Mutating a minibinder against a Myxococcales CBM6 domain-containing protein

The target was a CBM6 domain-containing protein from a Myxococcales bacterium.

Target sequence: MATKANFEVIWFYQHLGDNEGDLPTNAQWEGDATSERVFHIEGRPTGTGYITLQVYDVEQNDHQIKINGRFLPGYDIRPSGTKTWATWTDVIEHDVLRQGRNTIQIVRNRSDHDNFIIDNVIVHWKEQG

Starting binder: RRRRRDVEEFLEDLLEFAKDIIEEIKEGLLSPRKRNEGLRAILNILRALYEQFDVFRDDDDLVQGFRELIAAYLRLRR

Modelled complex:
Amino acid sequence: MATKANFEVIWFYQHLGDNEGDLPTNAQWEGDATSERVFHIEGRPTGTGYITLQVYDVEQNDHQIKINGRFLPGYDIRPSGTKTWATWTDVIEHDVLRQGRNTIQIVRNRSDHDNFIIDNVIVHWKEQG
Amino acid sequence: RRRRRDVEEFLEDLLEFAKDIIEEIKEGLLSPRKRNEGLRAILNILRALYEQFDVFRDDDDLVQGFRELIAAYLRLRR
């Protein structure tokens, strides 16, 4: 059965951190974690997926991605630099994405004081019909 | 946490996803909303490749794929 590449854009534009005032921005303040967002996969996902993330003012490591209630293993959102945008990417291992309803959330490393914006996240996968 | 070989395979996979999106746009297979999101996805892949150019600068096939993606993106954005 043939596979098809697909993708979905998840717009956050949300501010995470321990102190809203530490990063002046119009992004929606959410504190420790973004809102949980839903996306749908119509076919049966196969193989490895990938994610791109656009982030602003990330200065510390170990902020995490949660998909379907599970933290991606070995994943870090890397520092972008002070008051600097960066676009990062990483791997979604097989068996993480599901046919039908999926959820995604970014969760900050609560053991530090980093304040940053997560703007858009794009999930890429291959699926069978 | 990534080995260098695994990173090159990862970058090849990103290029392939971007090429697939380009083909869907060129064939008129996407709604206007999905087309705009596809252009965003391609741009973000290009940005991510740019951030990691030092990793693949000596891989002629990846560098050529990156150049071709830039050209294709610019044609679609017009």

All structures and changes in binding described here were computed, not measured.

1. Glutamate in place of the binder's Ile45, with serine in place of Ala48, gave a far poorer predicted binder. Both sat on helix 2, where Ile45 had grazed target Thr52 and His124, and Ala48 target Thr87 and Thr89. The mutant could not be placed reliably on the target. Partly burying polar groups may have been costly, but neither mutation was tested alone.

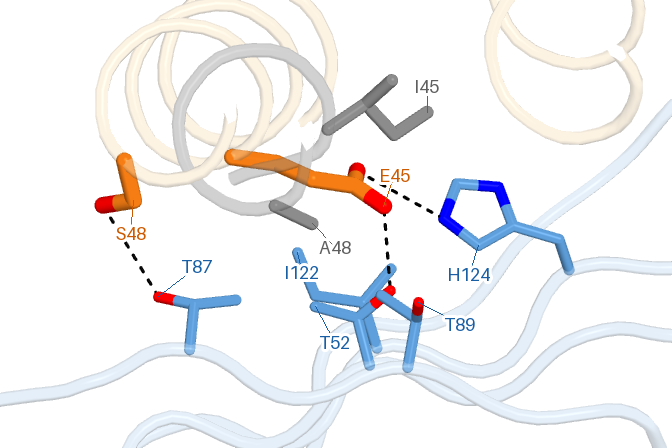
Glutamate and serine in place of Ile45 and Ala48, with old side chains gray, new ones orange, and target Thr52, Thr87, Thr89 and His124 blue. The close-ups each come from a single predicted structure, whose polar contacts are dashed; the text counts only contacts that most of the models share.

2. Proline in place of Ala41 was predicted to be very harmful. The alanine had rested against target Ile122, and proline kept that contact while adding target Phe7. Proline lacks the backbone NH that a helix needs for hydrogen bonding, so strain in helix 2 probably outweighed the extra contact.

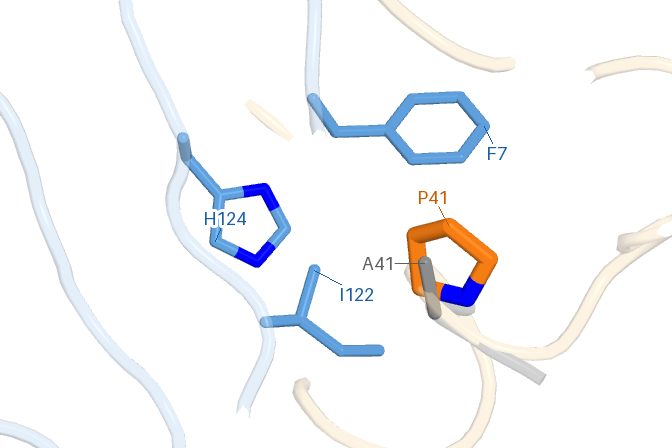
Proline in place of Ala41, with target Phe7, Ile122 and His124.

3. With methionine in place of Leu14, predicted affinity was about the same. This helix 1 position still met target Tyr50 but no longer target Thr89, and binder Phe10 lost touch with target Val91. Another hydrophobic side chain of similar size seemed acceptable, but offered no gain and was not kept.

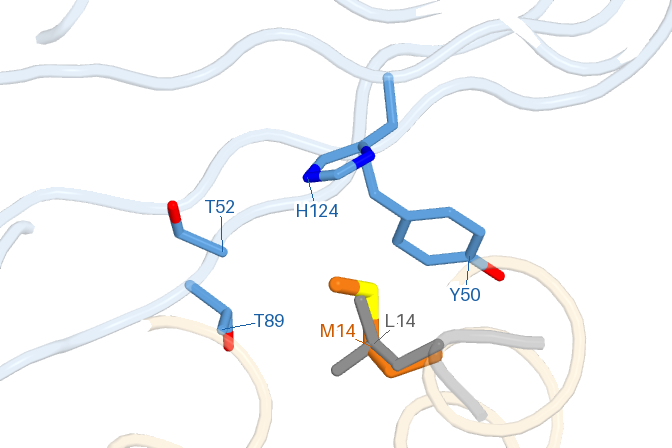
Methionine in place of Leu14, near target Tyr50 and Thr89.

4. The modelled interface deteriorated with glutamine in place of Glu37. The mutation, on helix 2, removed a negative charge near target Glu8 and preserved the contact with target Val9. Relieving a repulsion would ordinarily help, so the contacts did not explain this result.

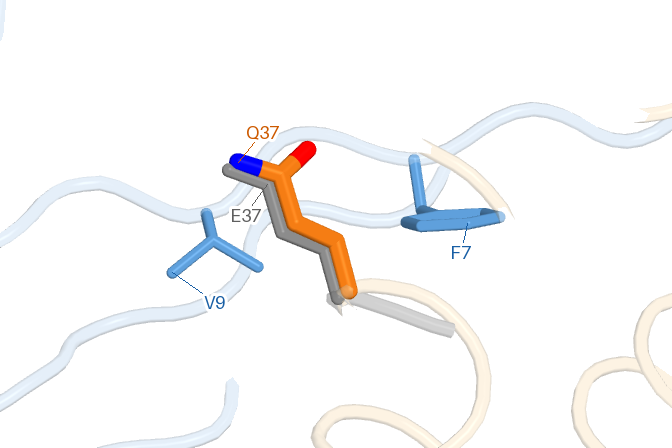
Glutamine in place of Glu37, beside target Phe7 and Val9.

5. Histidine in place of Arg2 was predicted to be harmless, though no improvement. The arginine, in the binder's N-terminal loop, had only brushed target Asp90, and histidine found no lasting partner. There was apparently little to lose here, and the parent stayed.

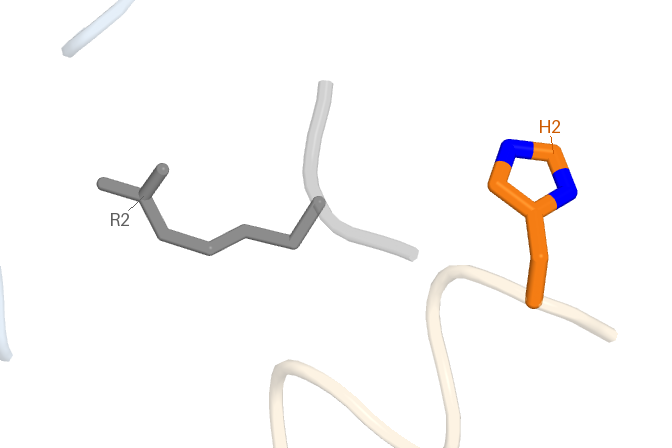
Histidine in place of Arg2, with the old binder overlaid on the new pose and no target residue near enough to draw.

6. Tryptophan in place of Ile21, together with tyrosine in place of Glu51, was expected to make a much weaker binder. Ile21 on helix 1 had leaned on target Phe7, and Glu51 on helix 2 on target Trp88. No dependable binding mode emerged for the mutant. One or both rings may have been too bulky, but their effects could not be separated.

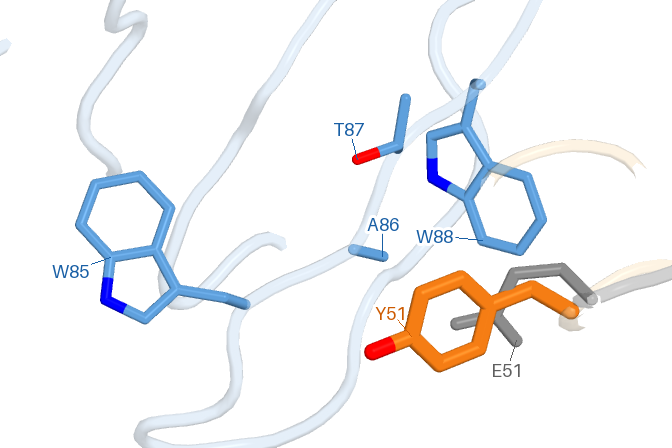
Tyrosine in place of Glu51, with target Trp85, Ala86, Thr87 and Trp88.

7. Predicted affinity was far lower with glycine in place of Arg1 and lysine in place of Leu43. Arg1 gave up only a glancing contact with target Gly74, and neither side chain at position 43 steadily touched the target, so the contacts explained little. Leu43 may have supported the binder's own fold from helix 2, although this round did not isolate it.

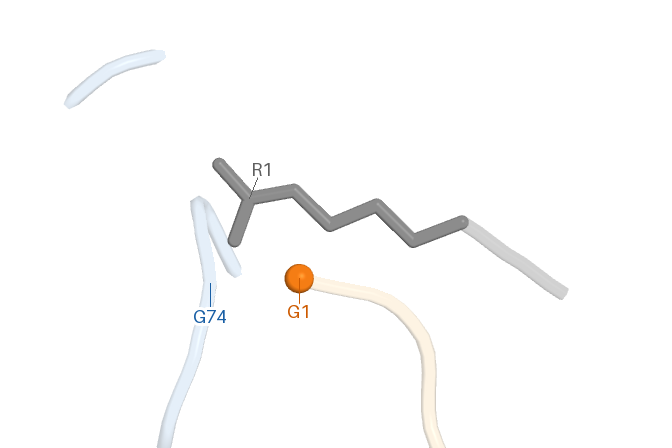
Glycine in place of Arg1, with target Gly74 and the old binder superimposed on the new pose.

8. Asparagine in place of Glu37 produced a much poorer predicted binder. Like glutamine, it kept the contact with target Val9 and removed the charge near target Glu8. This time binder Lys34 also lost its salt bridge to that glutamate. The shorter side chain may have fitted less well, but why both amides fell behind remained unclear.

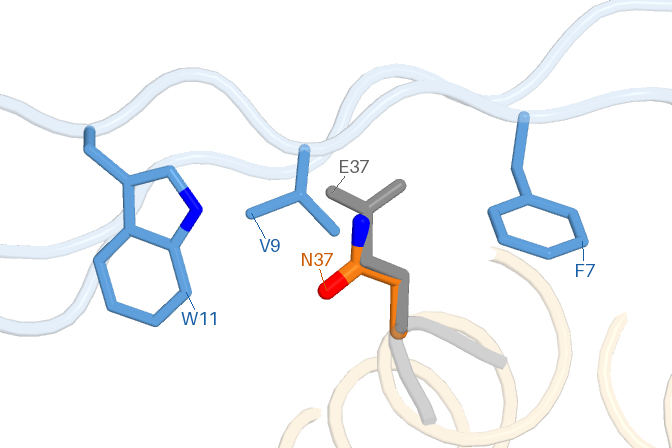
Asparagine in place of Glu37, with target Phe7, Val9 and Trp11.

9. Glutamine in place of Asp13 was predicted to be harmful. From helix 1, the aspartate had both touched target Tyr50 and hydrogen-bonded to it. Glutamine stayed in contact but lost the bond, suggesting that the short carboxylate was better placed to meet the tyrosine hydroxyl.

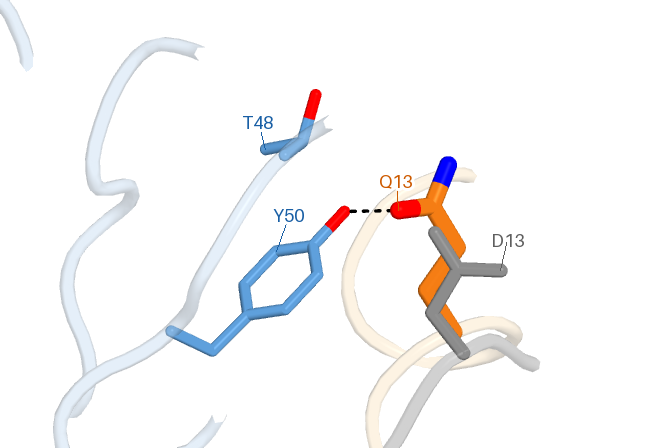
Glutamine in place of Asp13, near target Thr48 and Tyr50.

10. With arginine in place of Lys34, predicted affinity was higher, and this design became the parent. The helix 2 lysine had lain against target Phe7, hydrogen-bonded to its backbone and formed a salt bridge with target Glu8. Arginine did all of that and also bonded to target Asn6, probably because its broad guanidinium group can serve several acceptors at once. Binder Glu37 and Ala41 also came into contact with target Phe7.

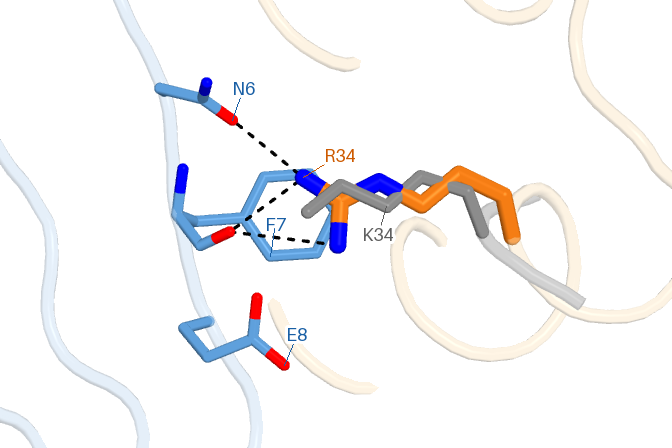
Arginine in place of Lys34, with target Asn6, Phe7 and Glu8.

11. Aspartate in place of Arg47 and valine in place of Ala48 improved the modelled interface, and both were carried forward. Where arginine had simply touched target Thr87, aspartate added a hydrogen bond. Valine met target Thr89, whereas alanine had met Thr87. A turn away on helix 2, binder Asn44 traded its contact with target Ile122 for target Thr52 and Gln54, hydrogen-bonding to the threonine. The pair seemed to seat the helix better on the target's strands, though neither mutation could be credited alone.

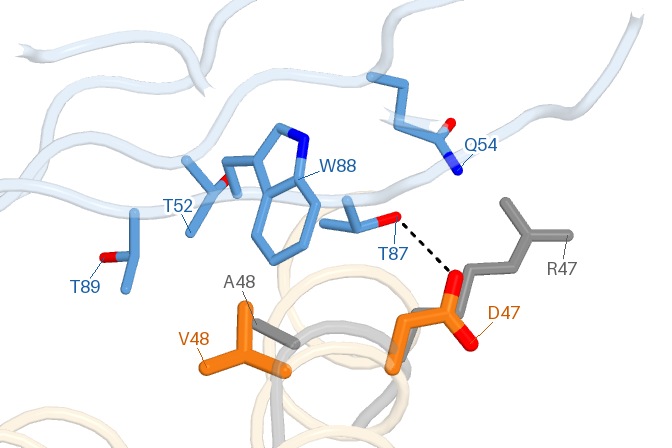
Aspartate and valine in place of Arg47 and Ala48, with target Thr52, Gln54, Thr87 and Thr89.

12. Arginine in place of Phe17 was expected to weaken binding greatly. The phenyl ring on helix 1 had nestled among target Ala5, Tyr50, His124, Trp125 and Lys126. Arginine held on to none of them, the binder shifted, and its Arg34 and Arg40 lost interactions too. A flexible, charged side chain was presumably a poor match for this partly aromatic pocket.

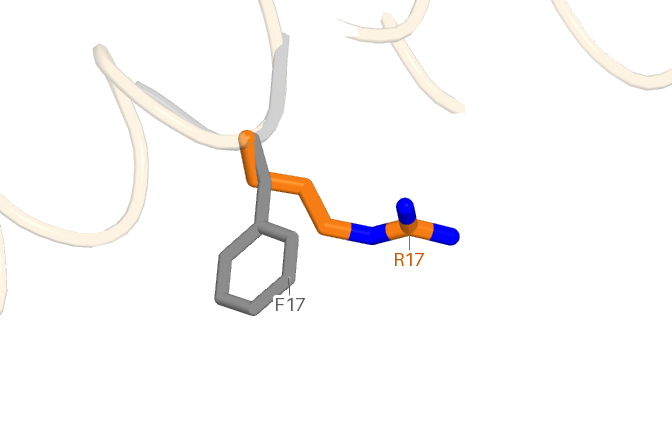
Arginine in place of Phe17, with the old binder overlaid on the new pose and no target residue within drawing range.

13. Aspartate in place of Asn44 gave a poorer predicted binder. Hydrogen bonds to target Thr52 and Asn120 gave way to one with target Gln54, while binder Arg40 lost its own bond to that glutamine. Asparagine can both donate and accept hydrogen bonds, whereas a carboxylate only accepts, which likely mattered in this polar patch.

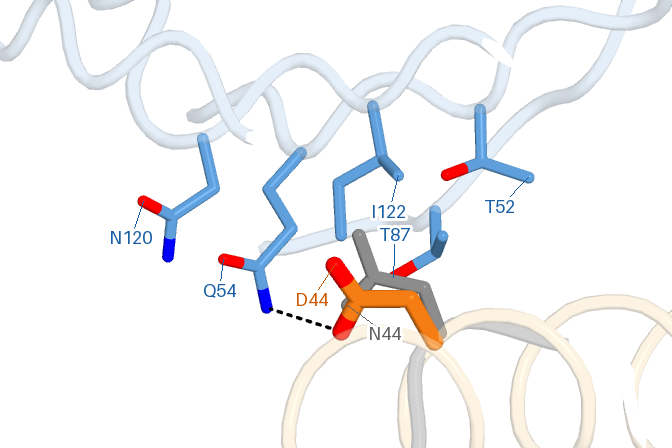
Aspartate in place of Asn44, among target Thr52, Gln54, Thr87 and Asn120.

14. Tyrosine in place of Phe17 lowered predicted affinity. The ring stayed in the pocket and gained hydrogen bonds to target His124 and the backbone of target Asn6. However, it lost contact with target Trp125, and binder Asp13 no longer bonded to target Tyr50. Making room for the hydroxyl may have cost more than the new bonds returned.

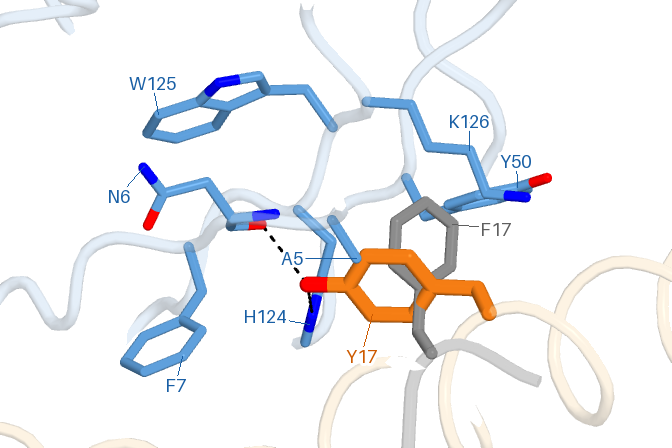
Tyrosine in place of Phe17, with target Asn6, Tyr50, His124 and Trp125.

15. The modelled interface deteriorated sharply with tryptophan in place of Phe17 and serine in place of Asn44. The mutant's position on the target was too uncertain to assign contacts. Tryptophan may have overfilled the pocket by target Tyr50, and serine may have fallen short of target Thr52 and Asn120, but either or both could have been responsible.

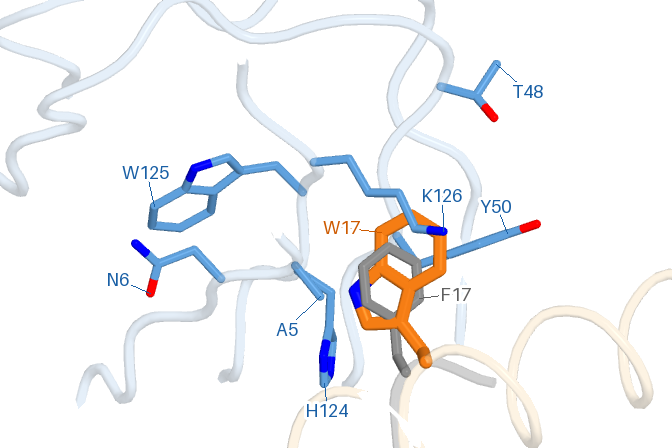
Tryptophan in place of Phe17, with target Ala5, Tyr50, His124, Trp125 and Lys126.

16. Isoleucine in place of Phe10 made a better predicted binder, which became the parent. This helix 1 position kept target Tyr50 and Val91 but let go of target Thr89. Binder Asn44 regained target Ile122 and binder Val48 reached target Trp88, although binder Arg34 lost its salt bridge to target Glu8. The smaller side chain may have let helix 2 settle more closely.

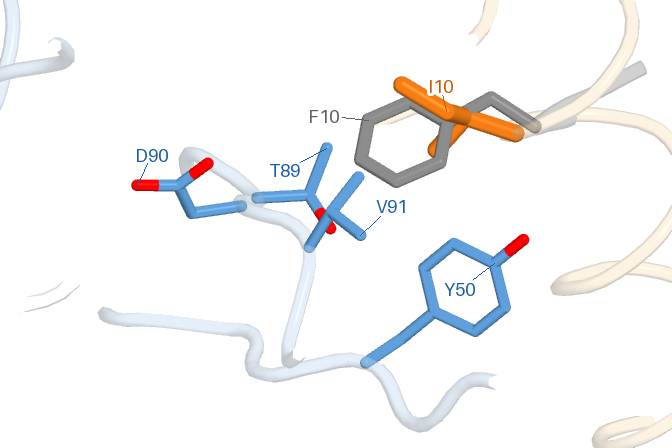
Isoleucine in place of Phe10, near target Tyr50, Thr89 and Val91.

17. Leucine in place of Glu37 left predicted affinity essentially unchanged and was not kept. Both side chains lay against target Val9. A negative charge therefore seemed unnecessary here, at least in this parent, which differed from the one in which the amides were tried.

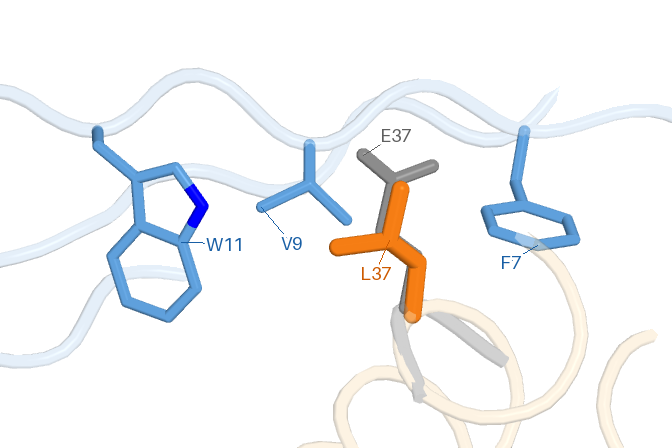
Leucine in place of Glu37, beside target Phe7, Val9 and Trp11.

18. Methionine in place of Glu51 was predicted to be harmless but no help, so the parent stayed. It kept the contact with target Trp88 and added target Ala86. Meanwhile binder Arg40 and Asn44 lost packing against target Ile122 and Thr52, respectively, perhaps cancelling any benefit.

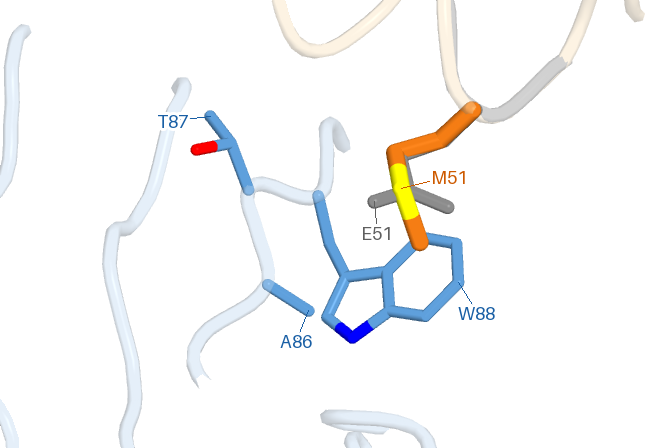
Methionine in place of Glu51, with target Ala86, Thr87 and Trp88.

19. With tyrosine in place of Arg2, the binder was expected to be neither stronger nor weaker. Neither loop residue engaged the target consistently. The salt bridge from binder Arg34 to target Glu8 returned without evident benefit, and the mutation was not carried forward.

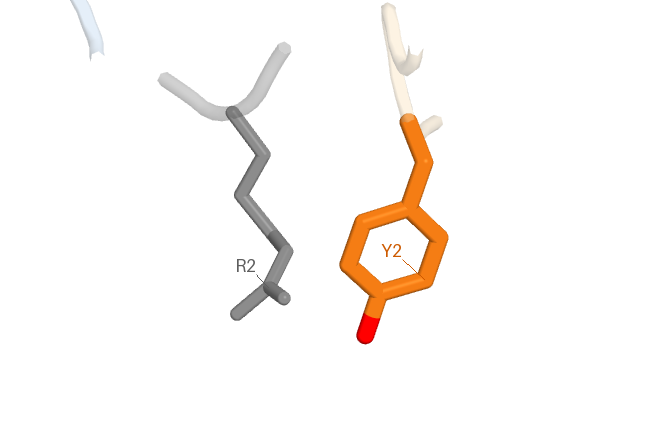
Tyrosine in place of Arg2, with the old binder superimposed on the new pose and no target residue close enough to show.

The best design came from round 16 and was a far better predicted binder than the start, with a confidently modelled interface. It carried isoleucine in place of Phe10, arginine in place of Lys34, aspartate in place of Arg47 and valine in place of Ala48.

Final binder: RRRRRDVEEILEDLLEFAKDIIEEIKEGLLSPRRRNEGLRAILNILDVLYEQFDVFRDDDDLVQGFRELIAAYLRLRR

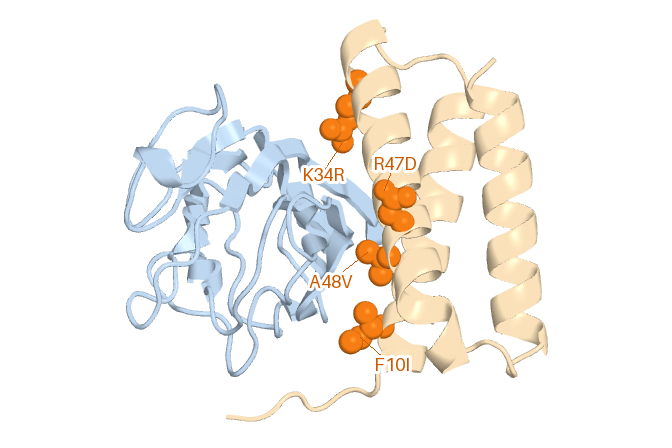
The final complex, with the target pale blue, the binder pale orange and the side chains that differ from the start as orange spheres.

The predictions favored two helices lying against the target's strands. On binder helix 1, they favored phenylalanine at 17, in the pocket lined by target Tyr50, His124 and Trp125, where even tyrosine was poorer. Around target Tyr50, they preferred a hydrogen-bonding aspartate at binder position 13 and isoleucine over phenylalanine at 10, and accepted leucine or methionine at 14.

On binder helix 2, the predictions favored arginine at 34 for target Asn6 and Phe7, with the salt bridge to target Glu8 apparently dispensable. They also favored asparagine at 44 for target Thr52 and Asn120, and the pairing of Asp47 with Val48 over target Thr87 to Thr89. Binder position 37 accepted glutamate or leucine, and 51 glutamate or methionine, while changes at 2 made little difference.

The predictions argued against proline at binder position 41, arginine at 17, aspartate at 44, glutamine at 13 and either amide at 37. Polar residues at 45 and 48, large rings at 21 and 51, glycine at 1 with lysine at 43, and tryptophan at 17 with serine at 44 were strongly disfavored, though tested only as pairs. Extra contacts alone did not ensure higher predicted affinity, so a new interaction is best weighed against what it disturbs.